Fitting a small binder to a phosphohistidine phosphatase

A surface built to receive phosphate poses an awkward chemical problem. This site, on a phosphohistidine phosphatase from Alphaproteobacteria, is rich in arginine and histidine, with acidic and nonpolar side chains close by. A binder must repay the cost of stripping water from those charges while also matching their shape.

Target sequence: MTLEHLILMRHAKSSWQHDGLTDHQRPLNKRGRRAAHAIGALLKARELTPDHIWSSDSQRTRETVAHAFPGIDIVPVWQNGFYHASANQVLYVCGEHGEPKGQTLLLMGHNPGWEDLLFHFSDLSRRMPTGACAIFKRANTETDWLENESWKLEDLLYPRDFES

Starting 91-residue minibinder: DDDDDDDDDDDDDDDDDFYDPENGYSFDDYLDDIASFLGMALQAYDGGYITDADYDEVLYYGRALANAKTKAEFKAIYEELRAYLRRLGVI

Predicted complex (target, then binder):
């Protein structure tokens, strides 16, 4: 079974109130937790709840996953290689894993790598604020799943557009 | 769930003051980008991929961002730092 959707998501808004923490340890703020939940609920409403989650292993990406997908029945793959990674590094790590069997893969990480992944898969040069979510639908199965010809951008969601 | 309230509202206020409609960025989004830029530059420096002079210039941008007096000045310095790191191949 080949993937029907690929989702690129930047971690949600994070706190700057914890001077004793490293950047890797920095958690979400309250607005980030609310936005993560809202994005996850939107994905669920569109029947796009991921059955594979590959994420950097930072605190803020872990918290984004937890708040977006509460009670989810899968075990995310936590990848230090996604932490502050370039798009090329992310694509390399994805290539080493191979395309997972499933319907929907979500990749969770950081800028500028995630903006560059958006460009790689869509040719669209757009900024991705925290919590932004790019939804791709499978365009064909004849090209490798990590080539942009395999995907078509269906939506680019910014948290501010659906927060109250 | 009273333990979640001690730090979040301050961050939200900063977002409203510095929202950039051209790219959808709040002030915190700029800060998150800058943290990533500086982290990637430090990794490149520690790995020997950029010189002492290159890294000194990155630190100069960090200080300039901290001292920016206006939204326009801050954004201009942010874009210069981003372009600089692109030229170095750091990002």
């Amino acid at each position: 079974m080949t993937l029907e959707h690929l989702i690129l998501m930047r971690h949600a808004k994070s706190s700057w109130q914890h001077d004793g923490l490293t950047d890797h340890q920095r958690p979400l703020n309250k607005r980030g937790r609310r936005a993560a939940h809202a994005i996850g609920a939107l994905l669920k409403a569109r029947e796009l709840t991921p059955d594979h989650i590959w994420s950097s292993d930072s605190q803020r990406t872990r918290e984004t996953v937890a708040h977006a997908f509460p009670g989810i029945d899968i075990v995310p793959v936590w990848q230090n290689g996604f932490y502050h990674a370039s798009a090329n590094q992310v694509l390399y790590v994805c290539g080493e894993h191979g395309e997972p069997k499933g319907q929907t893969l979500l990749l969770m990480g950081h800028n500028p790598g995630w903006e560059d992944l958006l460009f790689h898969f869509s040719d669209l040069s757009r900024r991705m604020p925290t919590g932004a979510c790019a939804i791709f639908k499978r365009a064909n199965t004849e090209t490798d799943w990590l080539e942009n010809e395999s995907w078509k951008l269906e939506d680019l969601l910014y948290p501010r557009d659906f927060e109250s | 769930d009273d333990d979640d309230d001690d730090d979040d509202d301050d961050d939200d206020d900063d977002d409203d003051d510095f929202y950039d409609p051209e790219n959808g960025y709040s002030f915190d989004d700029y800060l998150d980008d800058i943290a990533s830029f500086l982290g990637m530059a430090l990794q490149a420096y520690d790995g020997g991929y950029i010189t002492d002079a290159d890294y000194d210039e990155v630190l100069y941008y960090g200080r300039a961002l901290a001292n920016a007096k206006t939204k326009a000045e801050f954004k201009a310095i942010y874009e210069e730092l981003r372009a600089y790191l692109r030229r170095l191949g750091v990002i």

Every structure and outcome here was computed, and no binding was measured. Each mutant was made from the best design so far, the incumbent, and compared with it.

The first mutant, Asp10→Gln/Tyr25→Trp, had much weaker predicted binding and was discarded. Binder position 10 made no steady contact either way. In a binder loop, Tyr25 had hydrogen-bonded to target Arg10 and Asn111 while resting against Arg127 and Pro129. Tryptophan kept that packing and added target Met128 but lost the hydrogen bonds. Its larger ring may have fitted poorly, although the paired substitution left the cause uncertain.

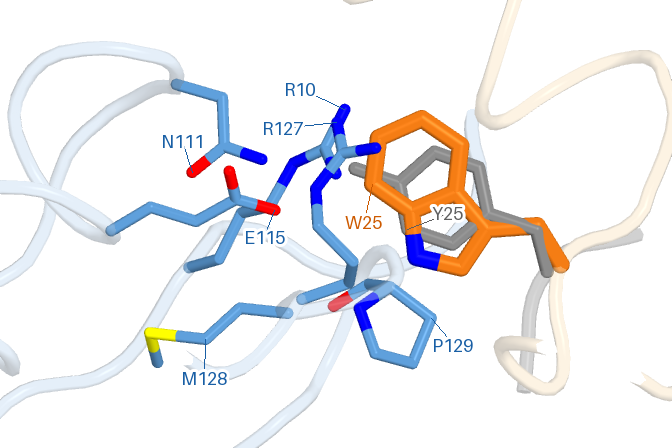
Tyr25→Trp near target Arg10, Asn111, Arg127 and Pro129, with the old side chain gray, the new one orange and target residues blue. Each close-up shows one of several predicted models, with close polar atoms joined by dashes; some don't hold up in repeat predictions, and the text doesn't count them.

Asp7→Pro left the modelled interaction essentially unchanged and was not kept. Neither residue held a contact from this spot in the binder's acidic N-terminal stretch, so losing a charge and stiffening the backbone apparently mattered little.

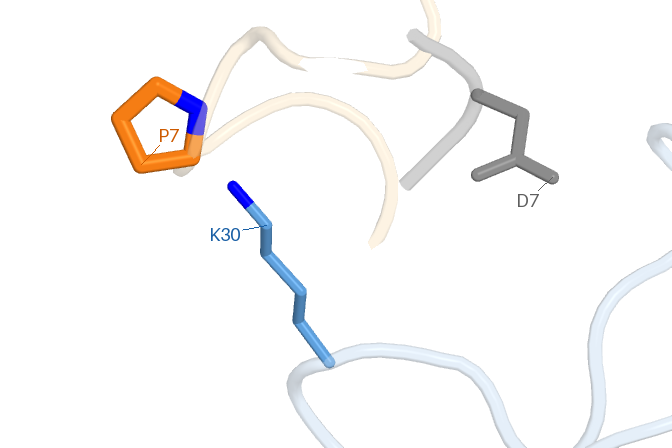
Asp7→Pro near target Lys30, with the old binder laid onto the new pose.

With Leu31→Asn, predicted binding was again about the same, and leucine stayed. Both side chains lay against target Trp16 from the binder's second helix. An amide can rest on an aromatic ring, which may explain why a hydrocarbon was not required.

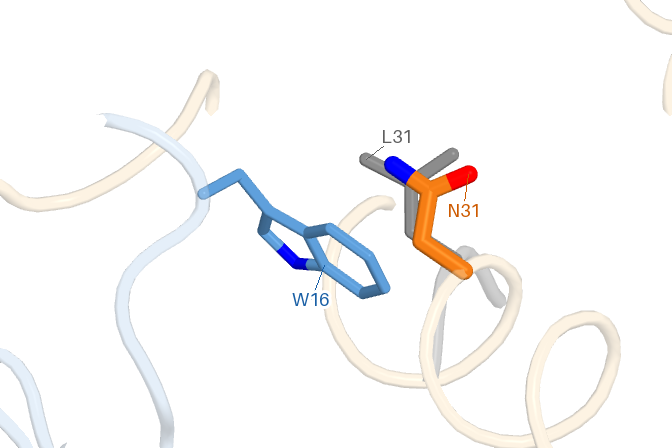
Leu31→Asn beside target Trp16.

Asp33→Trp/Tyr78→Phe made the modelled interaction far weaker and was rejected. On the second helix, binder Asp33 had formed a salt bridge with target Arg10 and a hydrogen bond with Asn111, despite the like charge of nearby Glu115. Binder Tyr78, on the fourth helix, had only grazed target Arg127. The mutant could not be placed reliably, so its contacts were unknown. Replacing a small, paired carboxylate with a bulky ring was the likelier cause, though it was not tested alone.

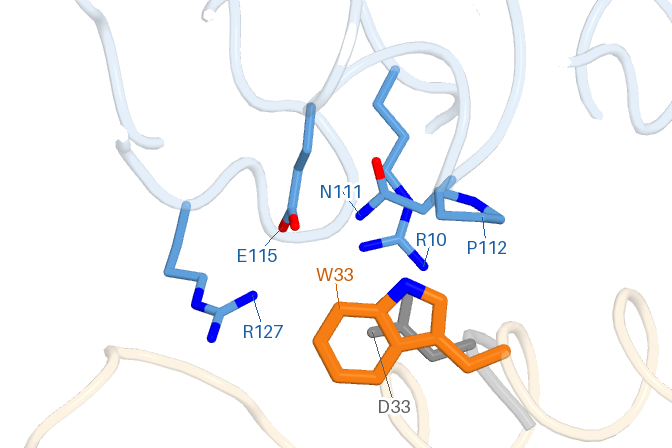
Asp33→Trp among target Arg10, Asn111, Pro112, Glu115 and Arg127.

Gly24→Ala gave stronger predicted binding and became the incumbent. The binder's loop glycine had only brushed target Pro129 and Tyr158, whereas alanine's methyl group settled against Tyr158. Binder Asp32 also gained packing with target His11 and a salt bridge to Arg60. Alanine allows fewer backbone conformations than glycine, so it may have steadied the loop as well as filled a small gap.

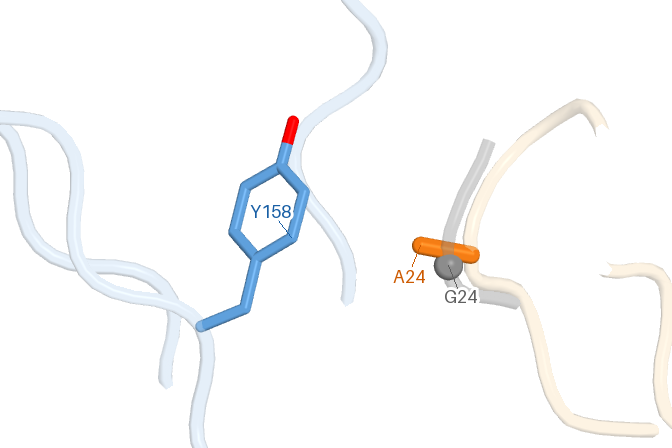
Gly24→Ala beside target Tyr158.

Asp8→Glu made no appreciable difference to predicted binding and was dropped. The binder's aspartate had skimmed target Gln17, and the longer glutamate found no lasting partner. Binder Asp6 and Asp9 picked up contacts with target Lys30, without evident benefit.

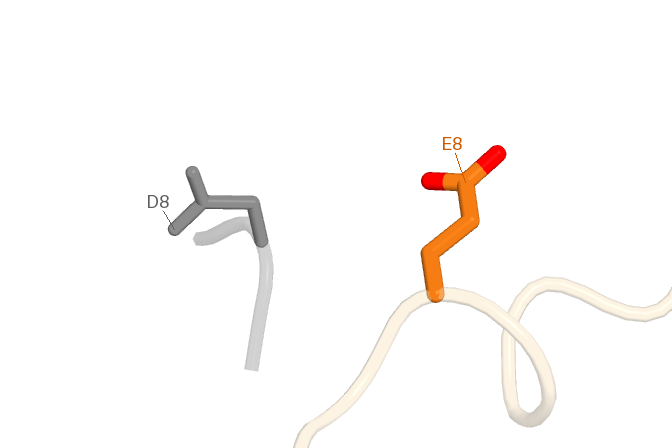
Asp8→Glu, with the old binder laid onto the new pose and no target residue close enough to draw.

After Asp5→Ser, the modelled interaction held level, and the incumbent stood. Serine gave up the N-terminal aspartate's salt bridge to target Arg33, and binder Asp15 lost its bridge to target Arg31. Exposed ion pairs compete with water, which may be why these were cheap to lose.

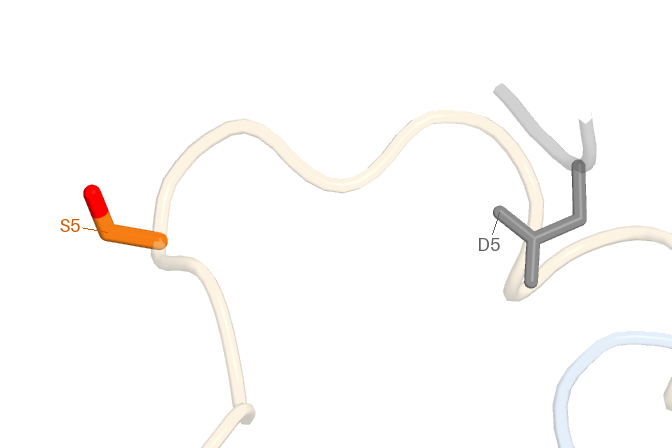
Asp5→Ser, with the old binder laid onto the new pose and no target residue within drawing range.

Predicted binding was far weaker for Asp28→Lys/Asp32→Asn, which was discarded. On the second helix, binder Asp28 had packed against target Lys13; lysine kept that contact and reached Trp16. Binder Asp32 had bridged target Arg26 and Arg60 and touched His11 and Thr130, whereas asparagine only hydrogen-bonded to Ser14 and Arg26. Neutralizing an acid between arginines and putting lysine beside lysine were both plausible penalties, and this mutant could not separate them.

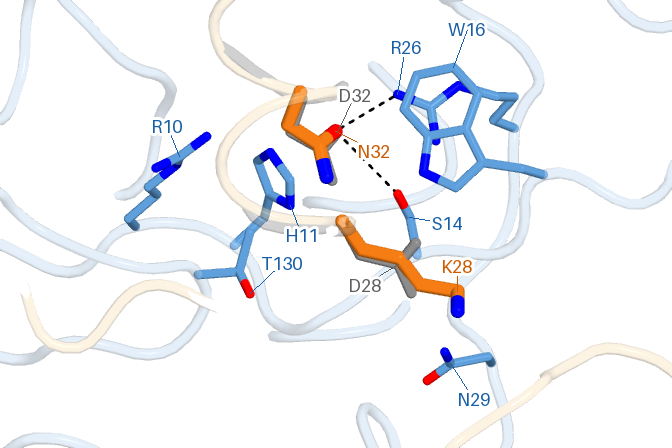
Asp28→Lys/Asp32→Asn near target His11, Ser14, Trp16, Arg26 and Thr130.

Asp5→Gly left predicted binding where it was and was not adopted. Like serine, glycine lost the salt bridge to target Arg33, supporting the inference that this binder position contributed little.

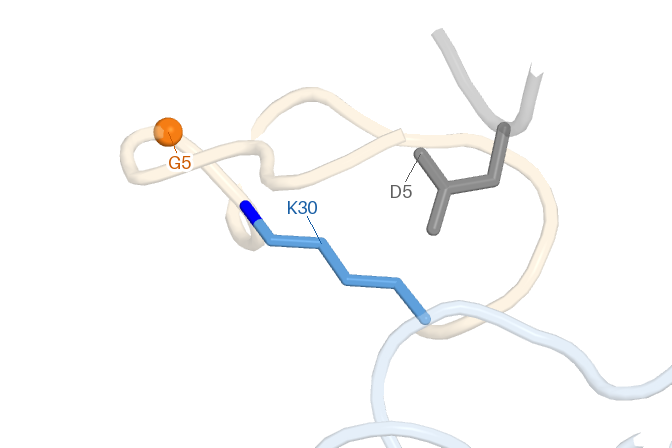
Asp5→Gly near target Lys30, with the old binder laid onto the new pose.

The modelled interaction got stronger with Asp28→Leu/Gly39→His, which took over as incumbent. Binder Leu28 packed against target Lys13 as aspartate had, and its hydrocarbon could suit lysine's long methylene chain. Farther along the second helix, Gly39 had lacked a steady partner, but histidine reached target Tyr83 and His84. Binder Ala35 also came against target Trp16. The added aromatic packing offered a reasonable explanation, but neither substitution could be credited individually. Evidently position 28 did not need an acid.

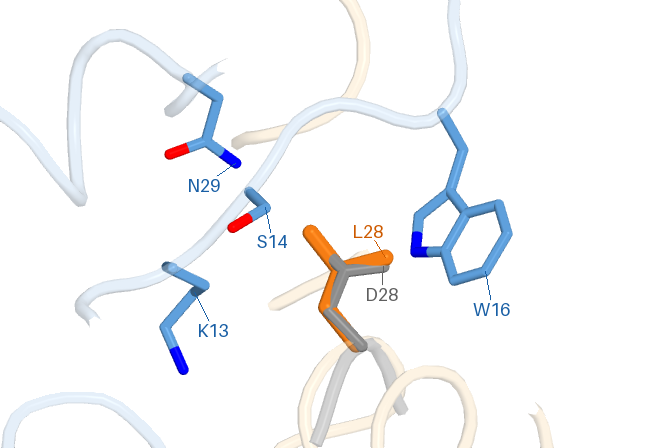
Asp28→Leu near target Lys13, Ser14, Trp16 and Asn29.

For Asp12→Asn/Asp16→Ile, predicted binding scarcely moved, and neither substitution was retained. In the binder's first helix, Asp12 had touched target Arg31 and Asp16 had bridged to Arg160. Their replacements held no contacts, and binder Asp15 lost its bridges to target Lys13 and Arg31. These ion pairs, too, appeared dispensable.

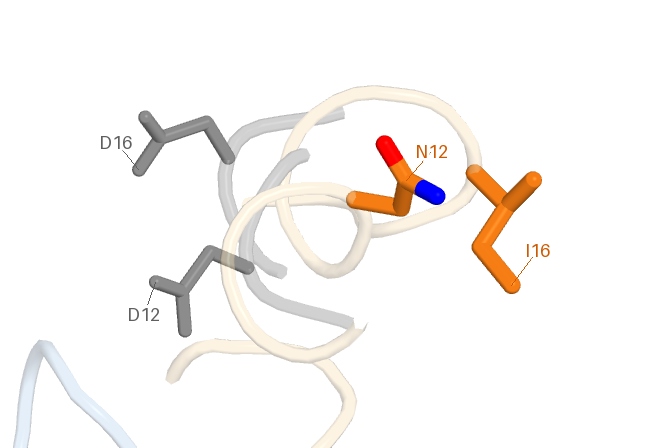
Asp12→Asn/Asp16→Ile, with the old binder laid onto the new pose and no target residue near enough to show.

Asp6→Ser/Tyr25→Phe produced a modelled interaction much like the incumbent's and was set aside. Binder position 6 went from no steady contact to a glancing one with target Lys30. Phe25 preserved the packing on target Arg127, Met128 and Pro129 but lacked the hydroxyl that had bonded to Arg10 and Asn111. Tryptophan had lost those same bonds, so their loss alone was unlikely to explain that earlier mutant. Ring size or shape probably mattered more.

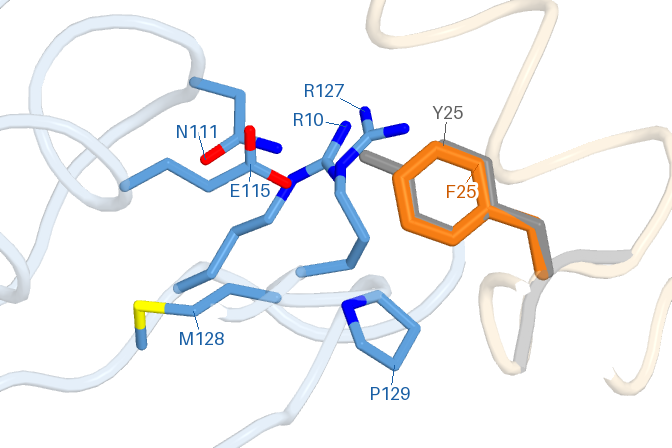
Tyr25→Phe near target Arg10, Asn111, Arg127, Met128 and Pro129.

Met40→Arg/Arg82→Glu neither strengthened nor weakened predicted binding noticeably, so the incumbent remained. On the second helix, binder Met40 had touched target Ser86 and Pro112; arginine touched His84 and Ser86. On the fourth, binder Arg82 had paired with target Glu115 while sitting near the like charge of Arg127. Glutamate reversed that arrangement, and binder Glu79 lost its own bridge to Arg127. Between opposite charges, either choice seemed to buy one attraction at the price of one repulsion.

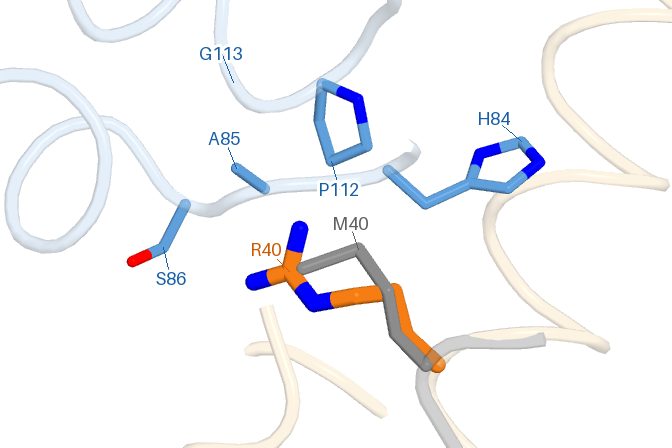
Met40→Arg near target His84, Ser86 and Pro112.

Asp33→Thr/Ser36→Tyr weakened the modelled interaction greatly and was rejected. Besides removing binder Asp33's links to target Arg10 and Asn111, it replaced a second-helix serine that had hydrogen-bonded to target His84 and the Asn111 backbone. No dependable pose emerged. Threonine could not supply the charge and tyrosine may have been too large. Both mutants lacking Asp33 fared badly, implicating that residue, but each carried another substitution.

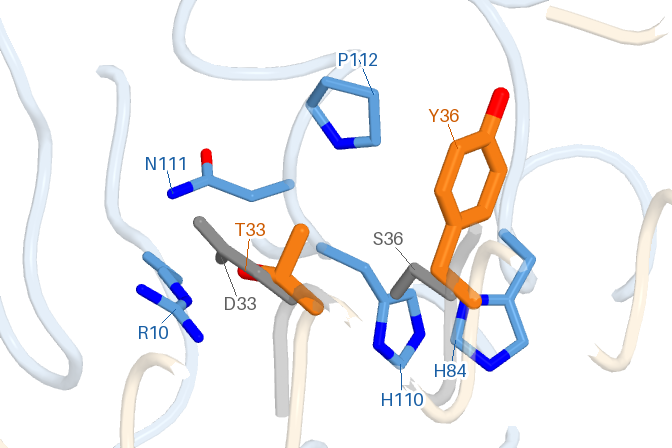
Asp33→Thr/Ser36→Tyr among target Arg10, His84, His110, Asn111 and Pro112.

With Ala35→Asn, predicted binding stayed comparable, and alanine was kept. From the binder's second helix, asparagine maintained the packing on target Trp16 and added a hydrogen bond to Asp23. That bond may merely have replaced ones to water.

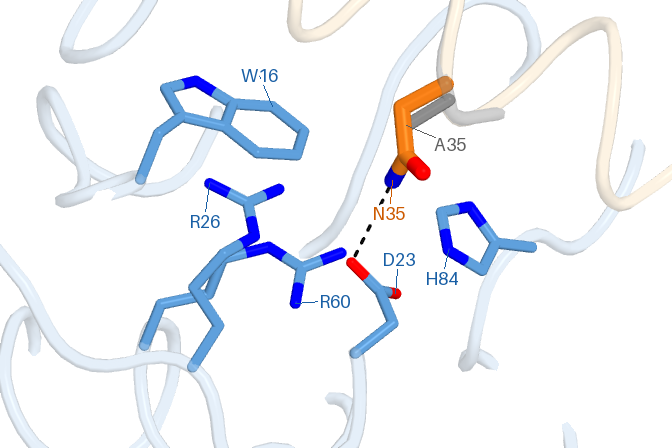
Ala35→Asn near target Trp16, Asp23, Arg26, Arg60 and His84.

The best design overall carried Gly24→Ala/Asp28→Leu/Gly39→His. It had a confidently modelled interface and stronger predicted binding than the starting design.

Final sequence: DDDDDDDDDDDDDDDDDFYDPENAYSFLDYLDDIASFLHMALQAYDGGYITDADYDEVLYYGRALANAKTKAEFKAIYEELRAYLRRLGVI

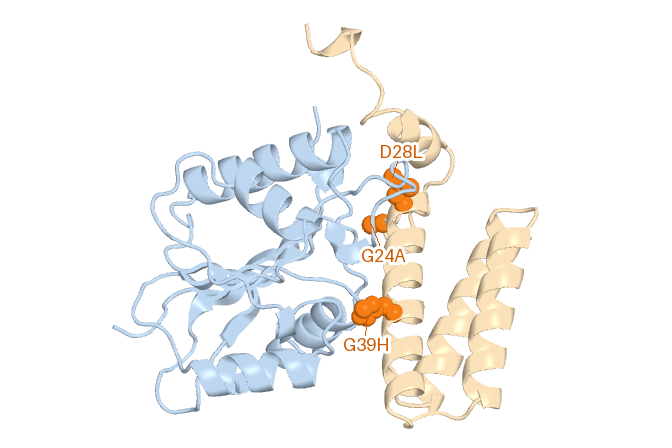
The final complex, with the target pale blue, the binder pale orange and the side chains that differ from the start as orange spheres.

For this target, the predictions favored an interface carried by the binder's second helix and the loop before it. At its center they favored acids, Asp32 facing target Arg26 and Asp33 facing Arg10, with a small polar Ser36 beside target His84 and Asn111, though all three were tested only in paired substitutions. Binder Asp29 also held target Thr130 but was never varied. Around this core they favored modest packing: Ala24 against target Tyr158, tyrosine or phenylalanine at 25 against Pro129, and Leu28 with His39, against Lys13 and the Tyr83/His84 pair respectively. The tested changes in the acidic N-terminal stretch and at binder positions 31, 35, 40 and 82 made little difference. The predictions argued against removing the central acids, placing lysine beside target Lys13, or introducing bulky rings at binder positions 25, 33 and 36.